Designing a minibinder against a bacterial transposase InsH N-terminal domain-containing protein

Target sequence: MRQTINPQMQLGEVDISAITFNPKSRDDIPRLLRGLQHIWITPDLRHRVFQVLENIIPASRHNGRPGMDLWNILVFGTLRLVTNCDYDRLQELANEHGTLRKMLGHGPYCTHTYHIQTLQDNISLFTPEILDQINQVTVDAGHQLVKKKMSRYMAVPIRS

Starting minibinder sequence: QEEEEEEEEEAYQLFEEFQQIDDRIKRDDDDDDDEDDRRRRMKRRLLALLKNLDLIYEISERDQ

Co-folded model of the target and the binder:
Amino acid sequence: MRQTINPQMQLGEVDISAITFNPKSRDDIPRLLRGLQHIWITPDLRHRVFQVLENIIPASRHNGRPGMDLWNILVFGTLRLVTNCDYDRLQELANEHGTLRKMLGHGPYCTHTYHIQTLQDNISLFTPEILDQINQVTVDAGHQLVKKKMSRYMAVPIRS
Amino acid sequence: QEEEEEEEEEAYQLFEEFQQIDDRIKRDDDDDDDEDDRRRRMKRRLLALLKNLDLIYEISERDQ
């Protein structure tokens, strides 16, 4: 029996936590999607990453846009970087790549397709500043994990 | 126990890798000569991000 899923794990028609990857894959797209999955399913990371996106992307560009629109900017922006593909290839991936479509929240019968202009618009909003601030979020999270483990190790030697 | 010692070694290695990533963030330079160099630097930062996420996830899974 699968664990009950936190409703915040759902994006569109997809439970992001249920997406599976080859855990040993070193191909660029599966590795990217696994990292994006990790952000989505970790509430503190997801919250802080969305804060970065909301703070940097102009309100006029996401006013009335749901969280999925900001997520798409992150997904397509990082996809462009990791694949170095032109927009025709990126469109093919967005419309035909099964696991990528799951990460974008499309269920198996979803007929939504992406136009080139939509990809260009999303990717143009993913800036070096966003990437650098998201990196800071993950560095801070890692330091907190190390700090917590070092504190536990140094807390009290227990005689028993 | 052996598992806690391995976790400490991994935490120390993670700390060192996070320090390297932190240094790269602070190197966000103003000199952007051409698109290929900027794209290459951003891809490197993305790959570091993905490695960082993998390490964080690994450690978080053990705590659950």

All structures and binding outcomes described here were predicted by computation, and none was measured.

1. With the binder carrying L14K+L53E, its predicted affinity fell below that of the starting design, which remained the incumbent. Binder L53 had rested against the target's G35, I39 and T138, while L14 only grazed target V146. The edited binder could not be placed reliably. A charge in the largely nonpolar site around position 53 was a plausible cause, though the edits were not separated.

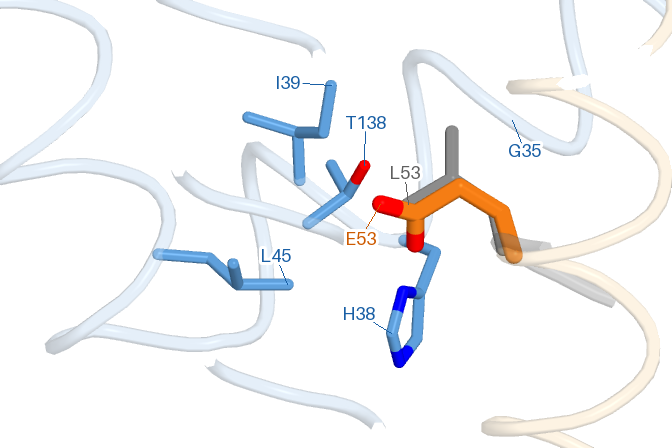
L53E near target G35, H38, I39, L45 and T138, with the old side chain gray, the new one orange and the target's residues blue. These views use one predicted model apiece and draw its polar contacts as dashes; a bond that most other predictions lack is treated as absent in the text.

2. When A11V+R39T+M42Q+Y57H was introduced, the computed verdict for binding was no change, and the incumbent stood. Binder T39 lost the arginine's hydrogen bond to target N84. Q42 left target L81 but hydrogen-bonded to D132 and the P128 backbone, H57 added a bond to target T42, and V11 reached target K149 and Y153. Gains and losses may have cancelled.

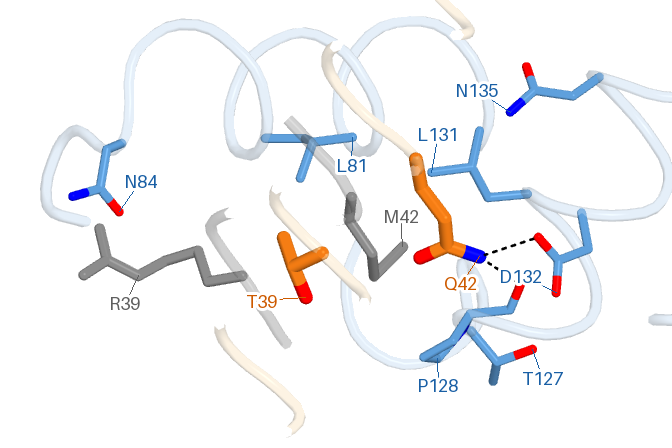
M42Q and R39T near target L81, N84, P128, L131 and D132.

3. The modeled complex suggested that E8M+L49H left binding about level with the incumbent, so neither edit was kept. Binder M8 exchanged target Y153 for K149 and M150. H49, in the second helix, preserved the leucine's contacts with target I134, N135 and T138 and hydrogen-bonded to the latter two. Those bonds perhaps only repaid the cost of taking polar groups out of water.

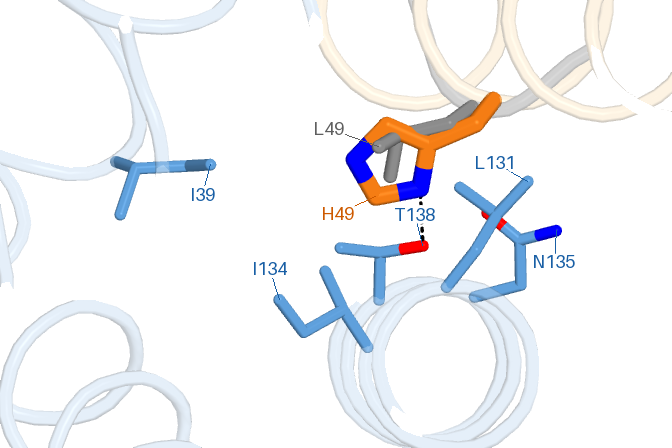
L49H near target I134, N135 and T138.

4. With D28T+L46S in the binder, predicted affinity held steady, and the incumbent stayed. Binder position 28 made no lasting contact in either form. L46 had lain against target T78, L81 and V82, whereas the small serine reached only L81. The contacts did not explain why this loss was tolerated.

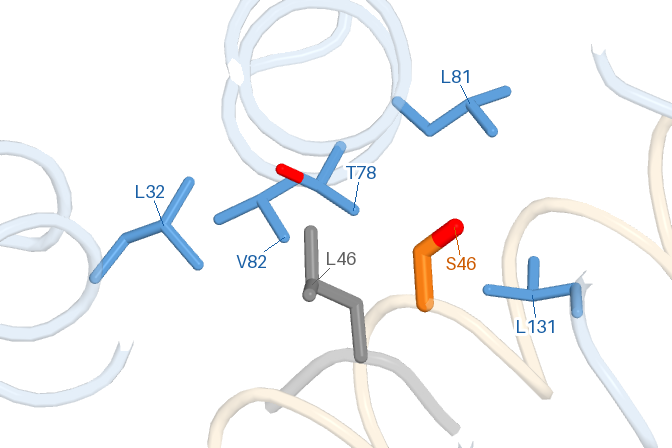
L46S near target T78, L81 and V82.

5. When N52L was introduced, the computed verdict was improvement, and this design became the incumbent. The binder's asparagine, in the second helix, had hydrogen-bonded to target T138, including its backbone. Leucine gave up that bonding but lay across both T138 and V139. Covering the methyl groups of these target residues was apparently worth more than the polar pairing.

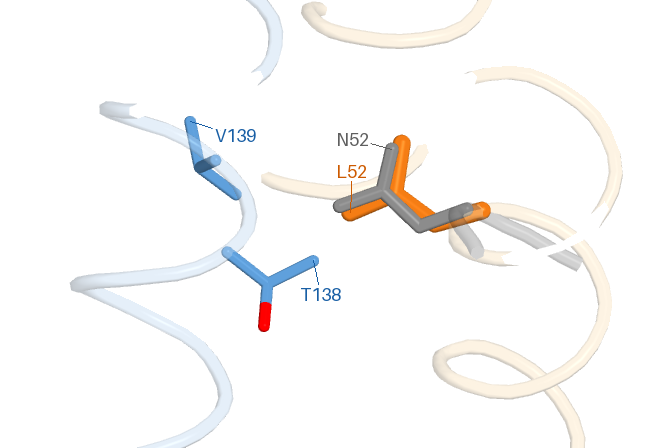
N52L near target T138 and V139.

6. The modeled complex suggested that F15E+K43V loosened binding relative to the incumbent, and the pair was dropped. Binder V43 touched target L81 and L131 but lacked the lysine's salt bridge to D28 and hydrogen bond to the V82 backbone. In the first helix, E15 lost the phenylalanine's contacts with target G142 and H143, and the binder shifted. Either loss could have been responsible.

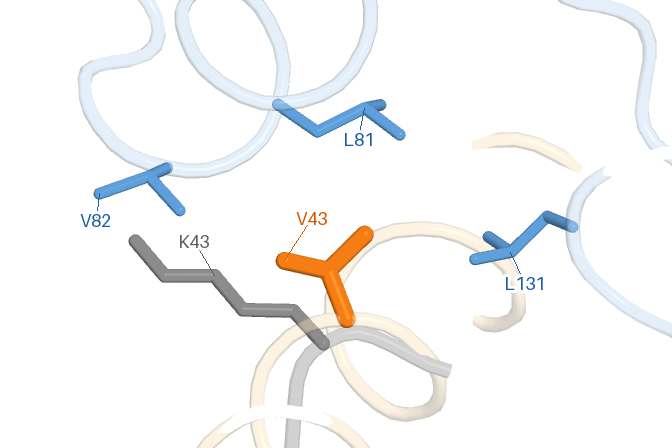
K43V near target L81, V82 and L131, with the old binder overlaid on the new pose.

7. With the binder carrying E16L+Q19N+L52I+D63N, its predicted affinity matched the incumbent's, and the edits were set aside. Binder I52 retained target T138 but not V139, while N63 gained a hydrogen bond to target K149. Positions 16 and 19 made slight contact at most. In this combination, another aliphatic residue seemed acceptable at 52.

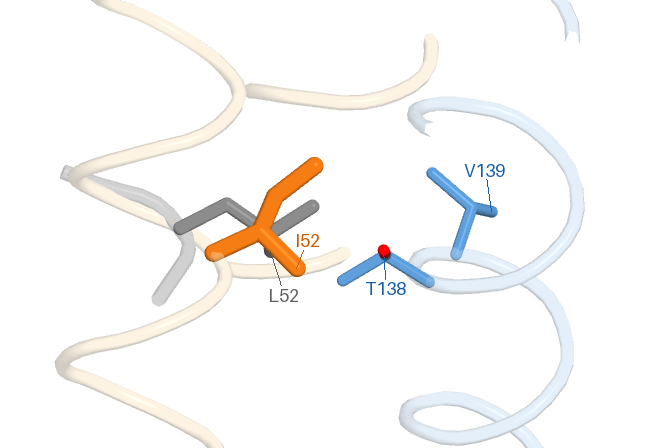
L52I near target T138 and V139.

8. When F18I+M42K+L47Y+L53F was introduced, the computed verdict was no change, leaving the incumbent in place. The binder shifted, yet F53 met the same target G35, I39 and T138 as leucine had, suggesting room for a larger nonpolar group. Binder Y47 hydrogen-bonded to target D28, and K42 to the target F126 backbone while losing L131. Binder I18 traded target N135 for G142 and H143.

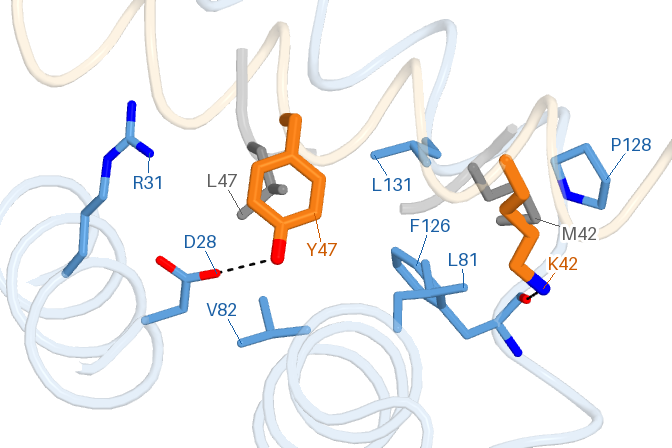
M42K and L47Y near target D28, L81, F126, P128 and L131.

9. The modeled complex suggested that E16Q+K51R bound much as the incumbent did, and it was not retained. Binder E16 and K51 had only brushed target H143 and R31, respectively, and neither replacement made steady contact. Both positions probably faced mostly solvent.

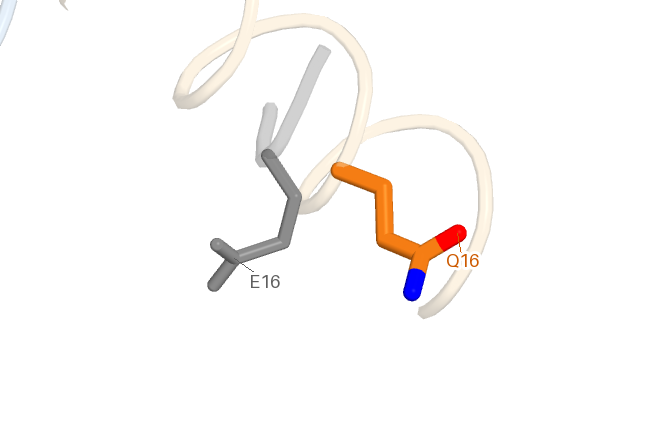
E16Q, with the old binder overlaid on the new pose and no target residue near enough to draw.

10. With E16K+R62A in the binder, predicted affinity again held steady, and the incumbent remained. Alanine removed a positive charge that had sat near target K149, and binder K16 found no partner. Any repulsion from R62, in the binder's terminal loop, was presumably weak.

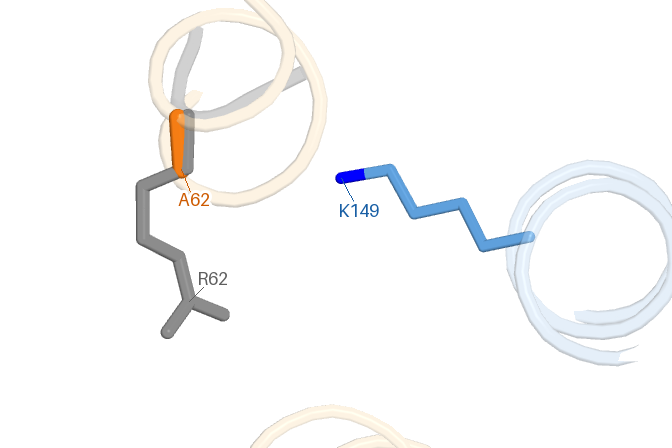
R62A near target K149.

11. When I56H+Y57I was introduced, the computed verdict was improvement, giving a new incumbent. Binder I56 had touched target T138 and G142. In a shifted pose, H56 hydrogen-bonded to the backbone of both and fitted against target H38, A141 and L145. Binder I57 kept target H38 and exchanged I41 for R34. A ring able to both pack and hydrogen-bond plausibly suited backbone left accessible by glycine, although neither edit was tested alone.

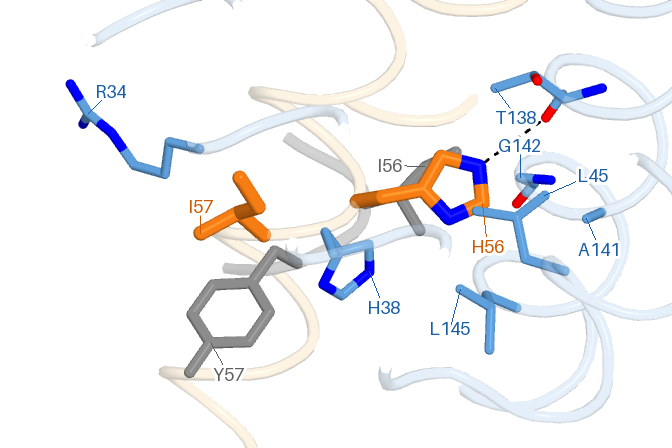
I56H and Y57I near target R34, H38, T138, A141, G142 and L145.

12. The modeled complex suggested that E8L+F15I+K43R+D63A tightened binding relative to the incumbent, which it replaced. Binder L8 nestled against target K149, M150 and Y153, where glutamate had made only glancing contact. I15 moved from target V146 toward V139 and G142, keeping H143. Binder K43 had by then touched only target V82, whereas R43 formed a salt bridge with D28 and hydrogen-bonded to the L81 and V82 backbone. A63 skimmed the target. Nonpolar packing and the arginine's branched polar tip may both have contributed.

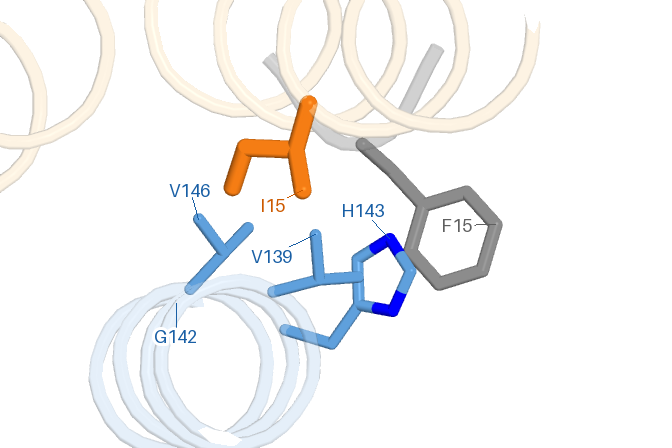
F15I near target V139, G142, H143 and V146, with the old binder overlaid on the new pose.

13. With the binder carrying D22R, its predicted affinity fell sharply, and the edit was rejected. The aspartate, in the first helix, had hydrogen-bonded to target N135. Arginine bonded instead to target Q136 and the D132 backbone, while binder F18 lost its hold on target N135 and V139. Despite its new contacts, the long cation seemed a poor substitute for a short hydrogen-bond acceptor.

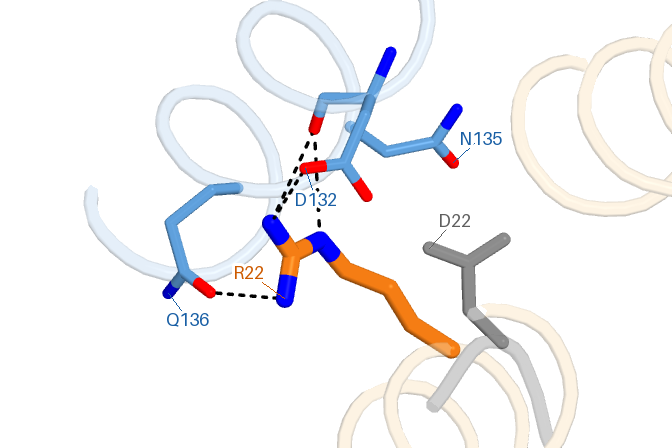
D22R near target D132, N135 and Q136.

14. When E9P+L47A+H56F+I57R was introduced, the computed verdict was impairment, and the incumbent stood. Binder F56 stayed against target T138 and G142 but could not reproduce the histidine's backbone hydrogen bonds. R57 bonded to the backbone of target R34, bringing like charges together. P9 touched target M150 but may have distorted the binder's first helix, and A47 made no lasting contact. No single edit could be blamed.

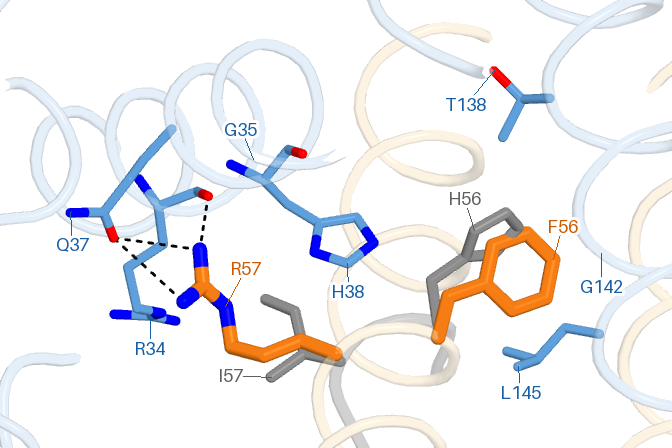
H56F and I57R near target R34, H38, T138, G142 and L145.

15. The modeled complex suggested that L52H+Q64A loosened binding greatly relative to the incumbent, and it was discarded. Binder position 64 had no steady contact before or after, making position 52 the likelier cause. H52 hydrogen-bonded to target N135 and touched V139, but lost T138. As with the original asparagine, a polar group there appeared to serve less well than an aliphatic one.

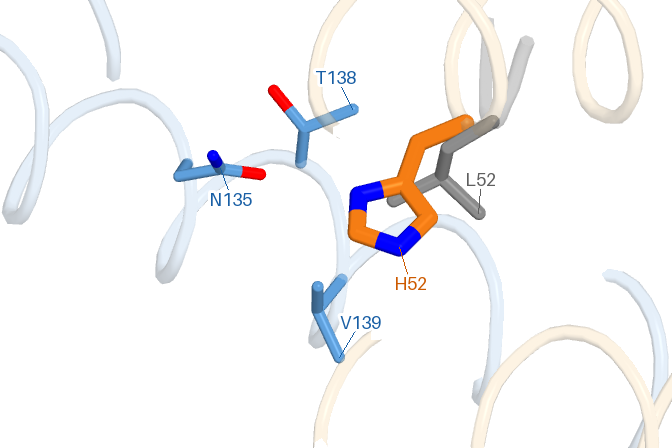
L52H near target N135, T138 and V139.

16. With L8K+Y12F+E16D+I57Q in the binder, predicted affinity dropped steeply, so the incumbent stayed. Binder K8 lost the leucine's fit against target K149, M150 and Y153, perhaps repelled by K149. F12 left target H143 and V146 for M150, Q57 kept target H38 but lost R34, and D16 made no steady contact. The damage may have been spread across both binder helices.

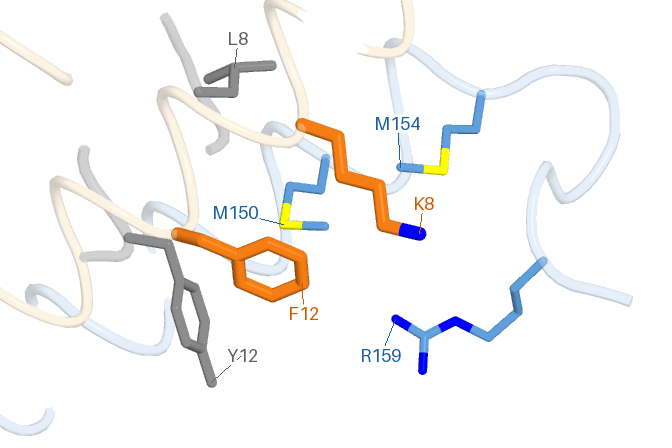
L8K and Y12F near target M150, M154 and R159, with the old binder overlaid on the new pose.

17. When E5I+D22R was introduced, the computed verdict was severe impairment, and neither edit was kept. Binder I5 lost the glutamate's contact with target Y153, and R22 again traded the hydrogen bond to target N135 for one to Q136. D22R alone had already caused a large predicted loss, so the effect of E5I remained uncertain.

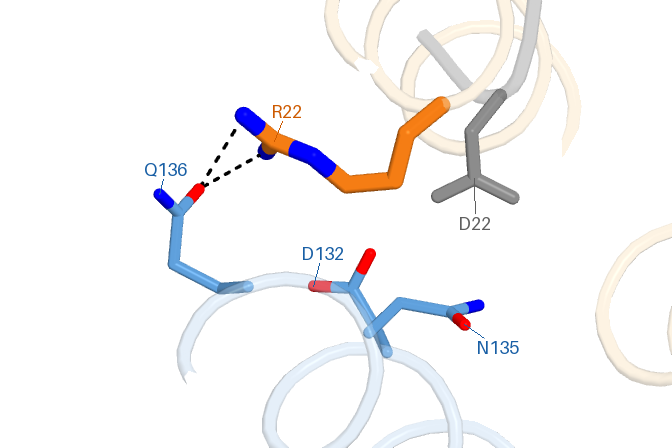
D22R near target D132, N135 and Q136.

18. The modeled complex suggested that L53M did not appreciably change binding, and the incumbent kept its leucine. The binder's methionine preserved contact with target G35, I39 and T138 and extended to L45. As with phenylalanine earlier, the site appeared to accept another nonpolar shape without rewarding it.

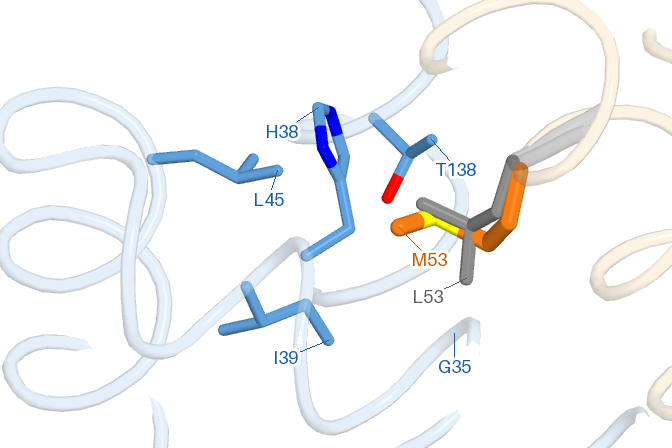
L53M near target G35, I39, L45 and T138.

19. With the binder carrying K26I, its predicted affinity fell sharply, and the edit was rejected. The lysine, in the first helix, had lain against target D132, which isoleucine scarcely reached. Binder D22 also lost its hydrogen bond to target N135. A long, positive side chain probably complemented the target's aspartate and helped seat this part of the helix.

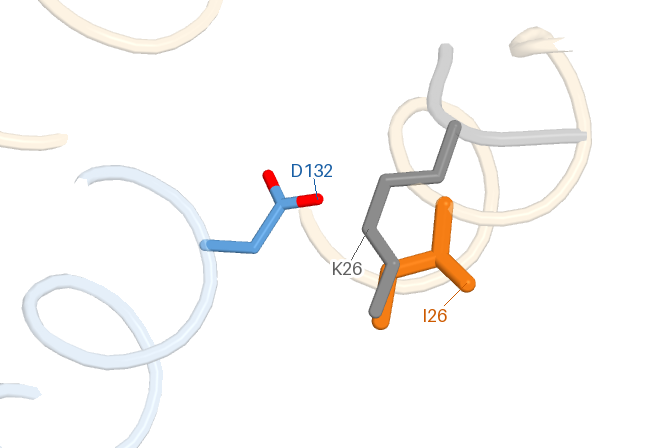
K26I near target D132.

The best design overall was design 12, which carried E8L+F15I+K43R+N52L+I56H+Y57I+D63A. It was predicted to bind far better than the starting binder, with a confidently modeled interface.

Final sequence: QEEEEEELEEAYQLIEEFQQIDDRIKRDDDDDDDEDDRRRRMRRRLLALLKLLDLHIEISERAQ

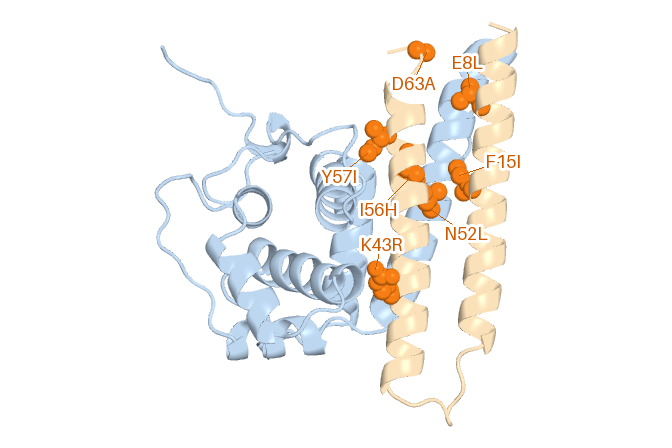
The whole final complex, with the target pale blue, the binder pale orange and the side chains that differ from the start shown as orange spheres.

For this target, the predictions favored two binder helices meeting along the target helix that runs from D132 to Y153. The clearest evidence came from single edits. These favored leucine at binder position 52 over target T138 and V139, the short aspartate at 22 beside target N135, and lysine at 26 beside target D132. At binder position 53, facing target G35 and I39, leucine and methionine served about equally.

Combined edits gave less certain support to histidine at binder position 56 against the target T138 and G142 backbone, and arginine at 43 toward target D28 and the L81 and V82 backbone. They also favored aliphatic residues at binder positions 8, 15 and 57, against target M150 and Y153, V139 to H143, and R34 and H38, respectively. Binder positions 42, 46 and 49 lay in the interface but tolerated the polar replacements tried.

The predictions argued most firmly against arginine at binder position 22, isoleucine at 26 and polar residues at 52. More tentatively, they disfavored lysine at 8, glutamate at 15 or 53, valine at 43, phenylalanine at 56, and arginine or glutamine at 57. Added hydrogen bonds did not reliably improve predicted binding, and tended to disappoint when they displaced an existing close fit.